# Substitutions in an antibody Fv against a TusA family protein

The target was a sulfurtransferase TusA family protein from Clostridium.

Target sequence: MSYYKMNIIGRINLSDYSNIHDYMEIIGPEDEFTVMMENSNEEDIQVLCNMLQTEKFNILEKGGSENGWLFIRANKKK

Starting Fv (heavy chain H:, light chain L:, each numbered sequentially): VH: QITLKESGPTLVKPTQTLTLTCTVSGFSVKYYGVHWIRQPPGKALEWLGVIWLYNDKDYNAAFMSRLTITKDNSKNQVVLTMNNMDPVDTATYYCARLVTVDEDEAYWGQGTLVTVSS VL: DIQMTQSPSSLSASVGDRVTITCKASQDISHRLAWYQQKPGKAPKLLIYDASNRATGVPDRFSGSGYGTDFTFTISSLQPEDIATYFCQQNYEPPRTFGQGTKLEIK

All structures and binding outcomes described here were computed by a model, and none was measured.

## 1. L:P94→V

The substitution L:P94→V left computed binding about the same as in the starting design. Proline and valine both only grazed target L60, so exchanging one small nonpolar side chain for another at this CDR-L3 position apparently mattered little. The starting design was kept.

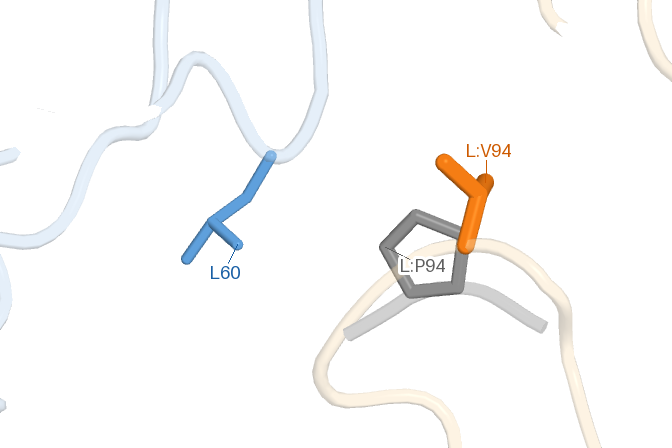
L:P94→V beside target L60, with the old side chain in gray, the new one in orange and the target in blue. Only one of the repeated predictions is pictured each time, with dashes for its possible hydrogen bonds; only those that persist from model to model count as bonds in the text.

## 2. H:S28→K

H:S28→K was predicted to be harmless but no improvement, and was not kept. In CDR-H1, lysine lost serine's packing against target E66 but preserved the backbone hydrogen bond to it. Despite their opposite charges, lysine and E66 formed no salt bridge. New light-chain contacts with target Y3 brought no net gain.

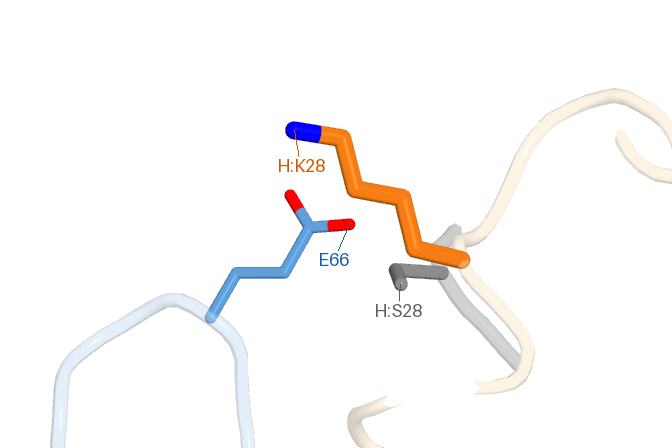
H:S28→K beside target E66.

## 3. L:R32→H

With L:R32→H, the variant was expected to bind about as well as the starting design, which stayed in place. The CDR-L1 arginine had formed a salt bridge with target E32 while lying against the positively charged target R73. Histidine only brushed both, so losing an attraction may have been offset by relieving a repulsion.

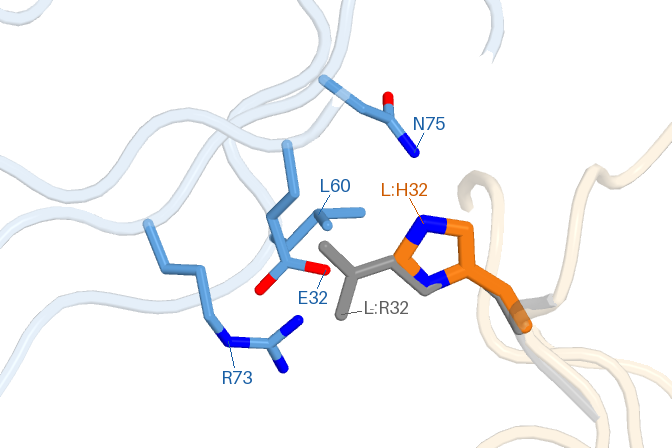
L:R32→H with target E32, L60, R73 and N75, the old binder overlaid on the new pose.

## 4. H:S28→P, L:R32→S and L:E93→R

Combining H:S28→P, L:R32→S and L:E93→R made computed binding go down, and the variant was dropped. The replaced residues had supplied the backbone hydrogen bond to target E66 and the salt bridge to target E32. The variant could not be placed reliably on the target, so its contacts offered no explanation and no single substitution could be blamed.

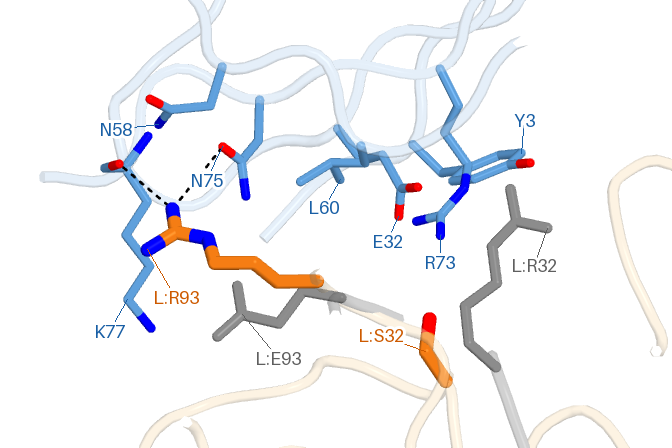
L:E93→R and L:R32→S with target residues including E32, L60, R73 and N75.

## 5. L:Y92→R

The L:Y92→R variant was predicted to bind more tightly and became the best design so far. In CDR-L3, tyrosine had rested against target M1 and E32. Arginine instead made a backbone hydrogen bond to target R73, although it also brought like charges together. These contacts did not clearly explain the gain, but a positive side chain may have suited the nearby acidic target residues E30 and E32.

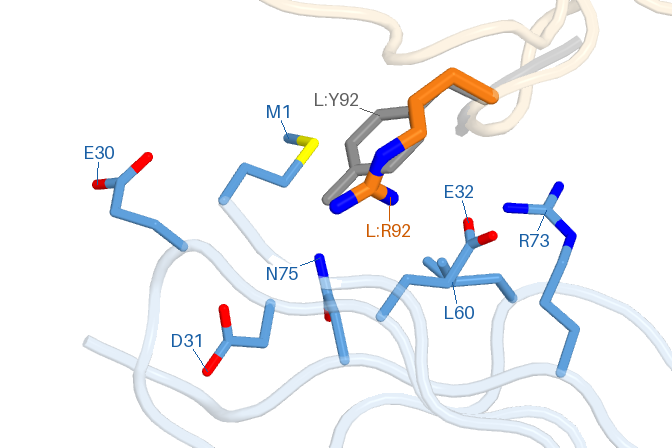
L:Y92→R with target residues including M1, E30, E32 and R73.

## 6. H:V101→P, L:R92→Y and L:R96→Y

Together, H:V101→P, L:R92→Y and L:R96→Y were predicted to be harmful relative to the best design so far, and were discarded. Proline preserved valine's contact with target F71. L:Y96 traded a salt bridge with target E61 for a hydrogen bond to the backbone of target L60, and H:T100 also lost its hydrogen bond to E61. Depriving that carboxylate of partners may have contributed, as may undoing the previous gain at L:92.

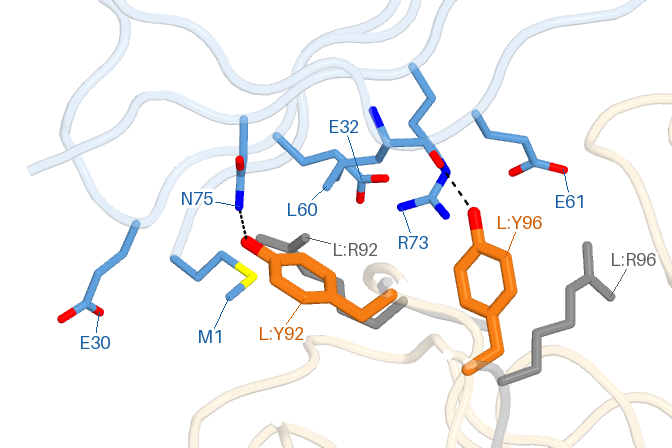
L:R92→Y and L:R96→Y with target residues including M1, L60, E61, R73 and N75.

## 7. H:T100→S

Computed binding was essentially unchanged by H:T100→S, so threonine stayed. This CDR-H3 residue had hydrogen-bonded to target E61 and packed against target F71, whereas serine, lacking the methyl group, hardly reached either. A regained backbone hydrogen bond between H:Y31 and target G64 may have compensated.

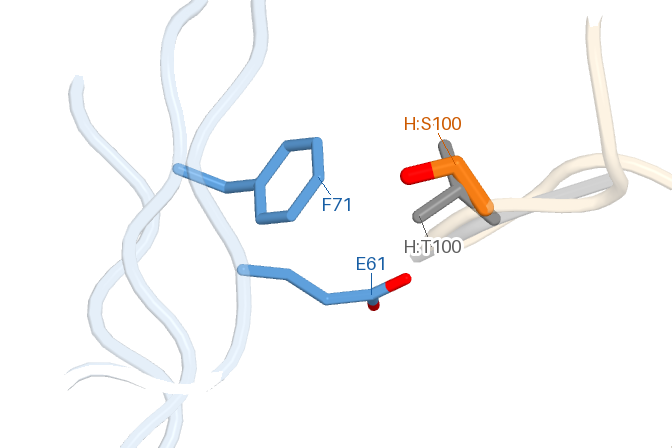
H:T100→S beside target E61 and F71.

## 8. H:E103→R

The H:E103→R variant was expected to be a weaker binder and was set aside. Glutamate had only skimmed target W69, and arginine found no lasting partner. Contacts were gained elsewhere, leaving the decline unexplained, but reversing the charge at this CDR-H3 position alone did not help.

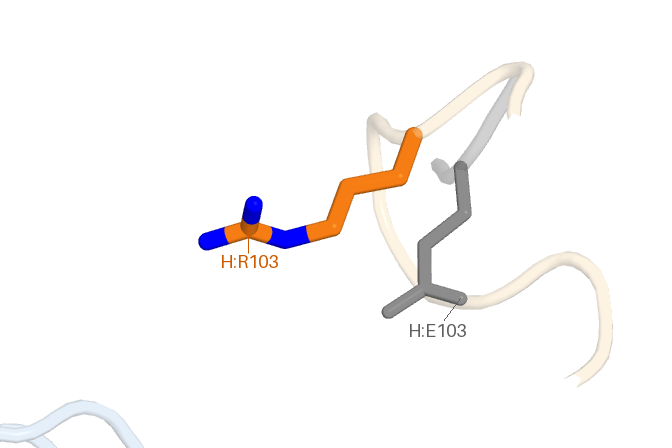
H:E103→R, the old binder overlaid on the new pose, with no target residue near enough to draw.

## 9. L:D28→K

L:D28→K was predicted to be neutral and was not carried forward. In CDR-L1, aspartate had leaned on target M1, while lysine formed a salt bridge with target E30. Salt bridges at the edge of an interface often add little because water competes for both charges, which may have been the case here.

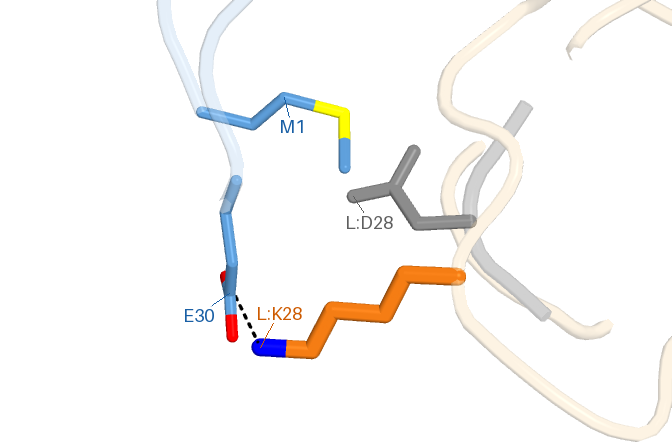
L:D28→K beside target M1 and E30.

## 10. H:S28→K, H:Y31→N and H:Y54→K

The variant carrying H:S28→K, H:Y31→N and H:Y54→K was predicted to bind more weakly and was dropped. H:K28 had no stable contact, and H:N31 made a backbone hydrogen bond with target G64 but lacked tyrosine's packing against target S65 and E66. H:K54 still touched target E42, without the hydrogen bond to its backbone or the contact with target N41. Since H:S28→K had been harmless on the starting design, the lost aromatic rings were plausible causes, though neither was tested alone.

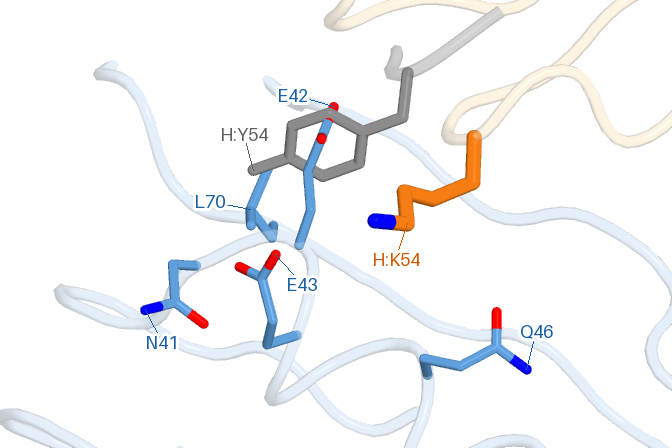
H:Y54→K with target N41, E42, E43, Q46 and L70.

## 11. H:E103→T, H:D104→P and H:E105→K

With H:E103→T, H:D104→P and H:E105→K, computed binding went up sharply, and all three joined L:R92 in the best design so far. The original acidic stretch of CDR-H3 had scarcely met the target. Now proline packed against target E66, with threonine and lysine lightly touching the same residue, and H:Y31, H:Y32 and H:L53 gained contacts along target G63 and G64.

Removing negative charge probably eased repulsion from E66, and proline may have steadied the loop. Because the substitutions came together, none could be credited individually.

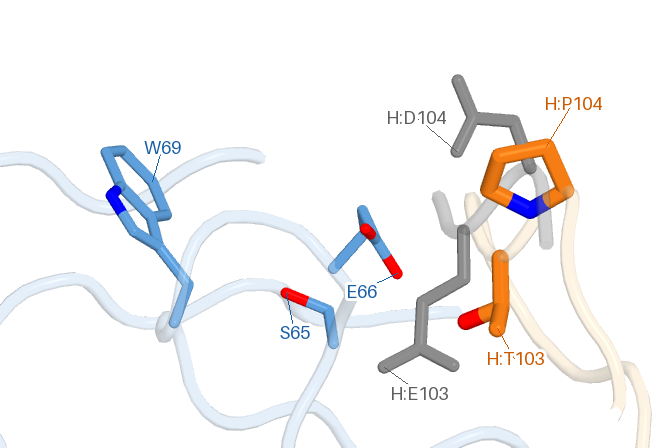
H:E103→T and H:D104→P with target S65, E66 and W69.

## 12. H:K105→Y

H:K105→Y was predicted to be very harmful to the best design so far, and lysine was retained. Lysine had made only glancing contact with target E66, yet tyrosine held no contact steadily and the binder shifted. H:Y32 left target G64 and S65, and H:T100 lost its hydrogen bond to target E61. A positive charge near E66 may have mattered more than the slight contact suggested.

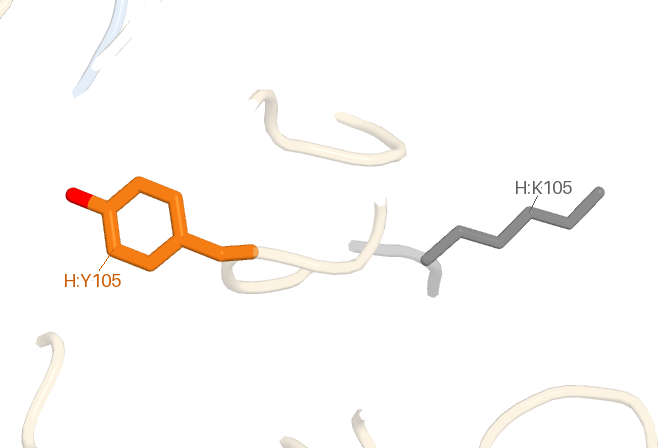
H:K105→Y, the old binder overlaid on the new pose, with no target residue near enough to draw.

## 13. L:N91→D

The L:N91→D variant was expected to be a much weaker binder and was rejected. Asparagine had made a backbone hydrogen bond to target R73, whereas aspartate merely brushed target L60 in a shifted pose. The two side chains are nearly the same size, which pointed to charge: a carboxylate may have been poorly tolerated in the region of target L60 and the acidic E61.

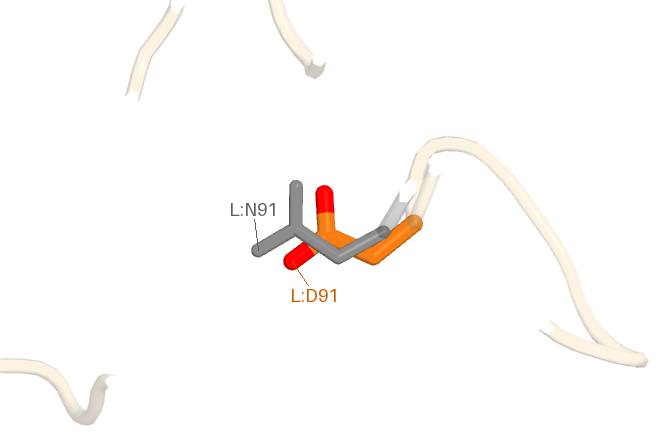
L:N91→D, the old binder overlaid on the new pose, with no target residue in drawing range.

## 14. H:T100→G

After H:T100→G, computed binding stayed about level, and the best design so far was unchanged. Glycine gave up the hydrogen bond to target E61 and the packing against target F71, while H:D102 gained a backbone hydrogen bond with target E66. A more flexible loop may have recovered what the side chain had provided.

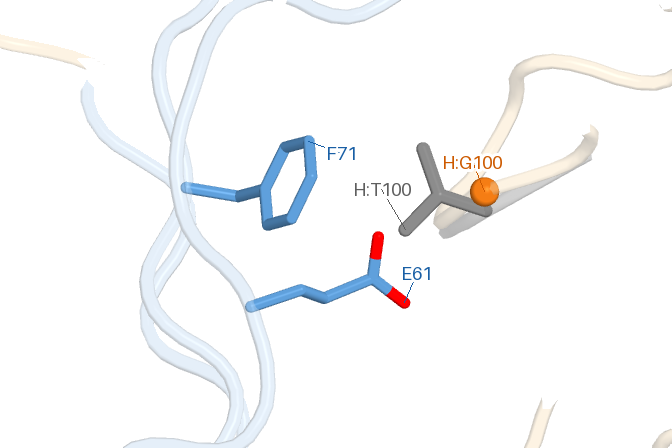
H:T100→G beside target E61 and F71.

## 15. H:T100→S

H:T100→S, now made alongside H:T103, H:P104 and H:K105, was predicted to be helpful and was carried forward. Serine kept the hydrogen bond to target E61 without packing against target F71. Meanwhile, H:T103 gained a hydrogen bond to the backbone of target E66, and H:Y54 reached target N41.

The same substitution had been neutral in variant 7, where serine lost the E61 bond. The remodelled loop may have positioned its hydroxyl better, illustrating how a substitution's value can depend on its neighbours.

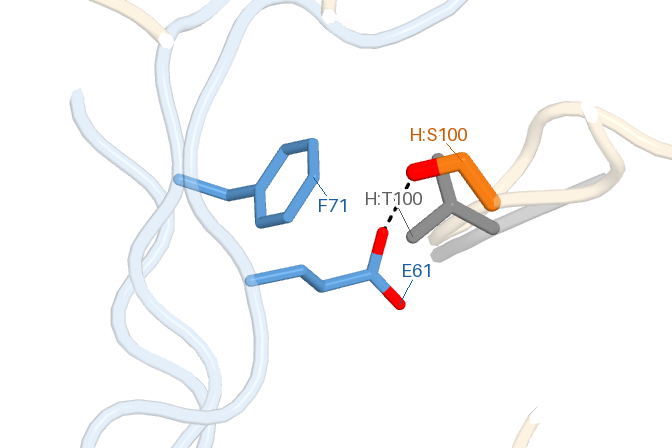
H:T100→S with target E61 and F71.

## 16. L:N91→D

Repeated on the design containing H:S100, L:N91→D again sent computed binding far down and was discarded. The backbone hydrogen bond to target R73 disappeared, the binder moved, and H:Y31 lost its backbone pairing with target G64. A similar result in both backgrounds suggested that this position helped to seat the whole Fv.

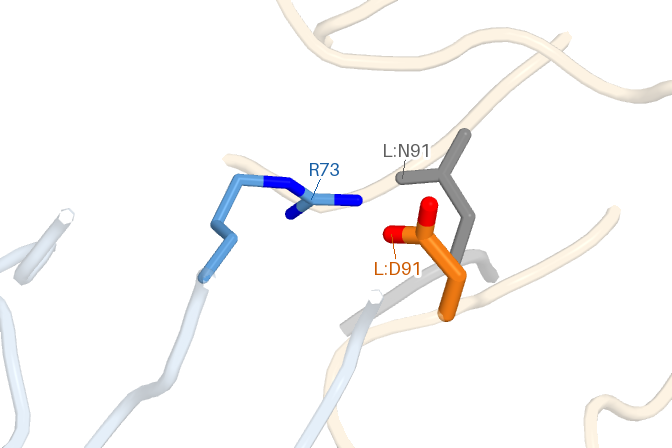
L:N91→D beside target R73, the old binder overlaid on the new pose.

## 17. H:Y32→L, H:V101→N and H:T103→Y

With H:Y32→L, H:V101→N and H:T103→Y, the Fv was predicted to bind more weakly, and the substitutions were not kept. In a shifted pose, leucine touched target F71 in place of tyrosine's contacts with target G64 and S65. Asparagine hydrogen-bonded to target E32 but lost valine's packing across target T34, M36, F71 and R73. H:Y103 lost threonine's bond to target E66, and the salt bridges of H:D102 and H:K105 broke. Any of these losses could have contributed.

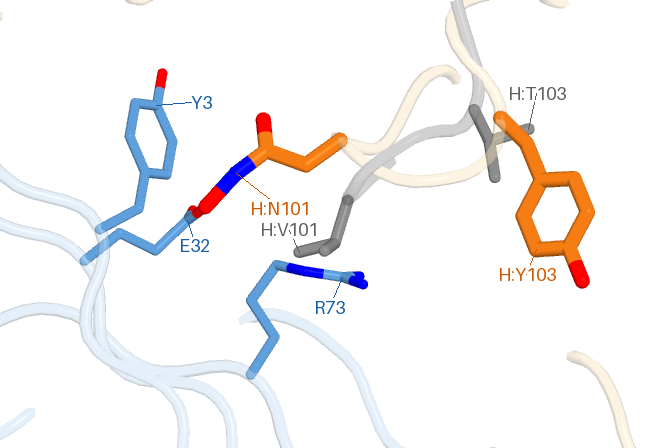
H:V101→N and H:T103→Y with target Y3, E32 and R73, the old binder overlaid on the new pose.

## The final design and what the predictions favored

Variant 15 was the best overall and was expected to be a far stronger binder than the starting Fv. It carried L:Y92→R, H:T100→S, H:E103→T, H:D104→P and H:E105→K, and its interface was predicted with confidence.

Final sequence: VH: QITLKESGPTLVKPTQTLTLTCTVSGFSVKYYGVHWIRQPPGKALEWLGVIWLYNDKDYNAAFMSRLTITKDNSKNQVVLTMNNMDPVDTATYYCARLVSVDTPKAYWGQGTLVTVSS VL: DIQMTQSPSSLSASVGDRVTITCKASQDISHRLAWYQQKPGKAPKLLIYDASNRATGVPDRFSGSGYGTDFTFTISSLQPEDIATYFCQQNREPPRTFGQGTKLEIK

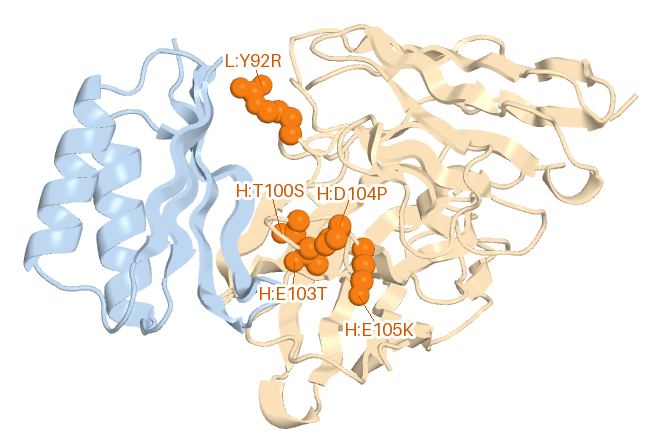
The final complex, with the target in pale blue, the binder in pale orange and side chains that differ from the start as orange spheres.

The predictions favored positive side chains placed against the target's acidic residues. In the final model, L:R92 paired with target E30 and E32, L:R32 with E32, L:R96 with E61, and H:K105 with E66. An acidic residue fitted where it had a partner, as H:D102 did in target K5. CDR-H3 did best with a small hydroxyl side chain at H:100 facing target E61, and with threonine, proline and lysine at H:103 to H:105.

Aromatic and nonpolar side chains supplied much of the packing. H:Y31, H:Y32, H:W52 and H:L53 lined the target strand from E61 to S65, H:Y54 met the target helix at E42 and I45, and H:V101 covered the patch around target M36 and F71.

The predictions argued against aspartate in place of the neutral L:N91, tyrosine in place of H:K105, and a fully acidic stretch at H:103 to H:105. Combinations that removed the heavy-chain interface tyrosines or H:V101 also fared worse. Added positive charge was not enough by itself: it made no difference at H:28 or L:28 and lowered computed binding at H:103, so its value depended on where it sat.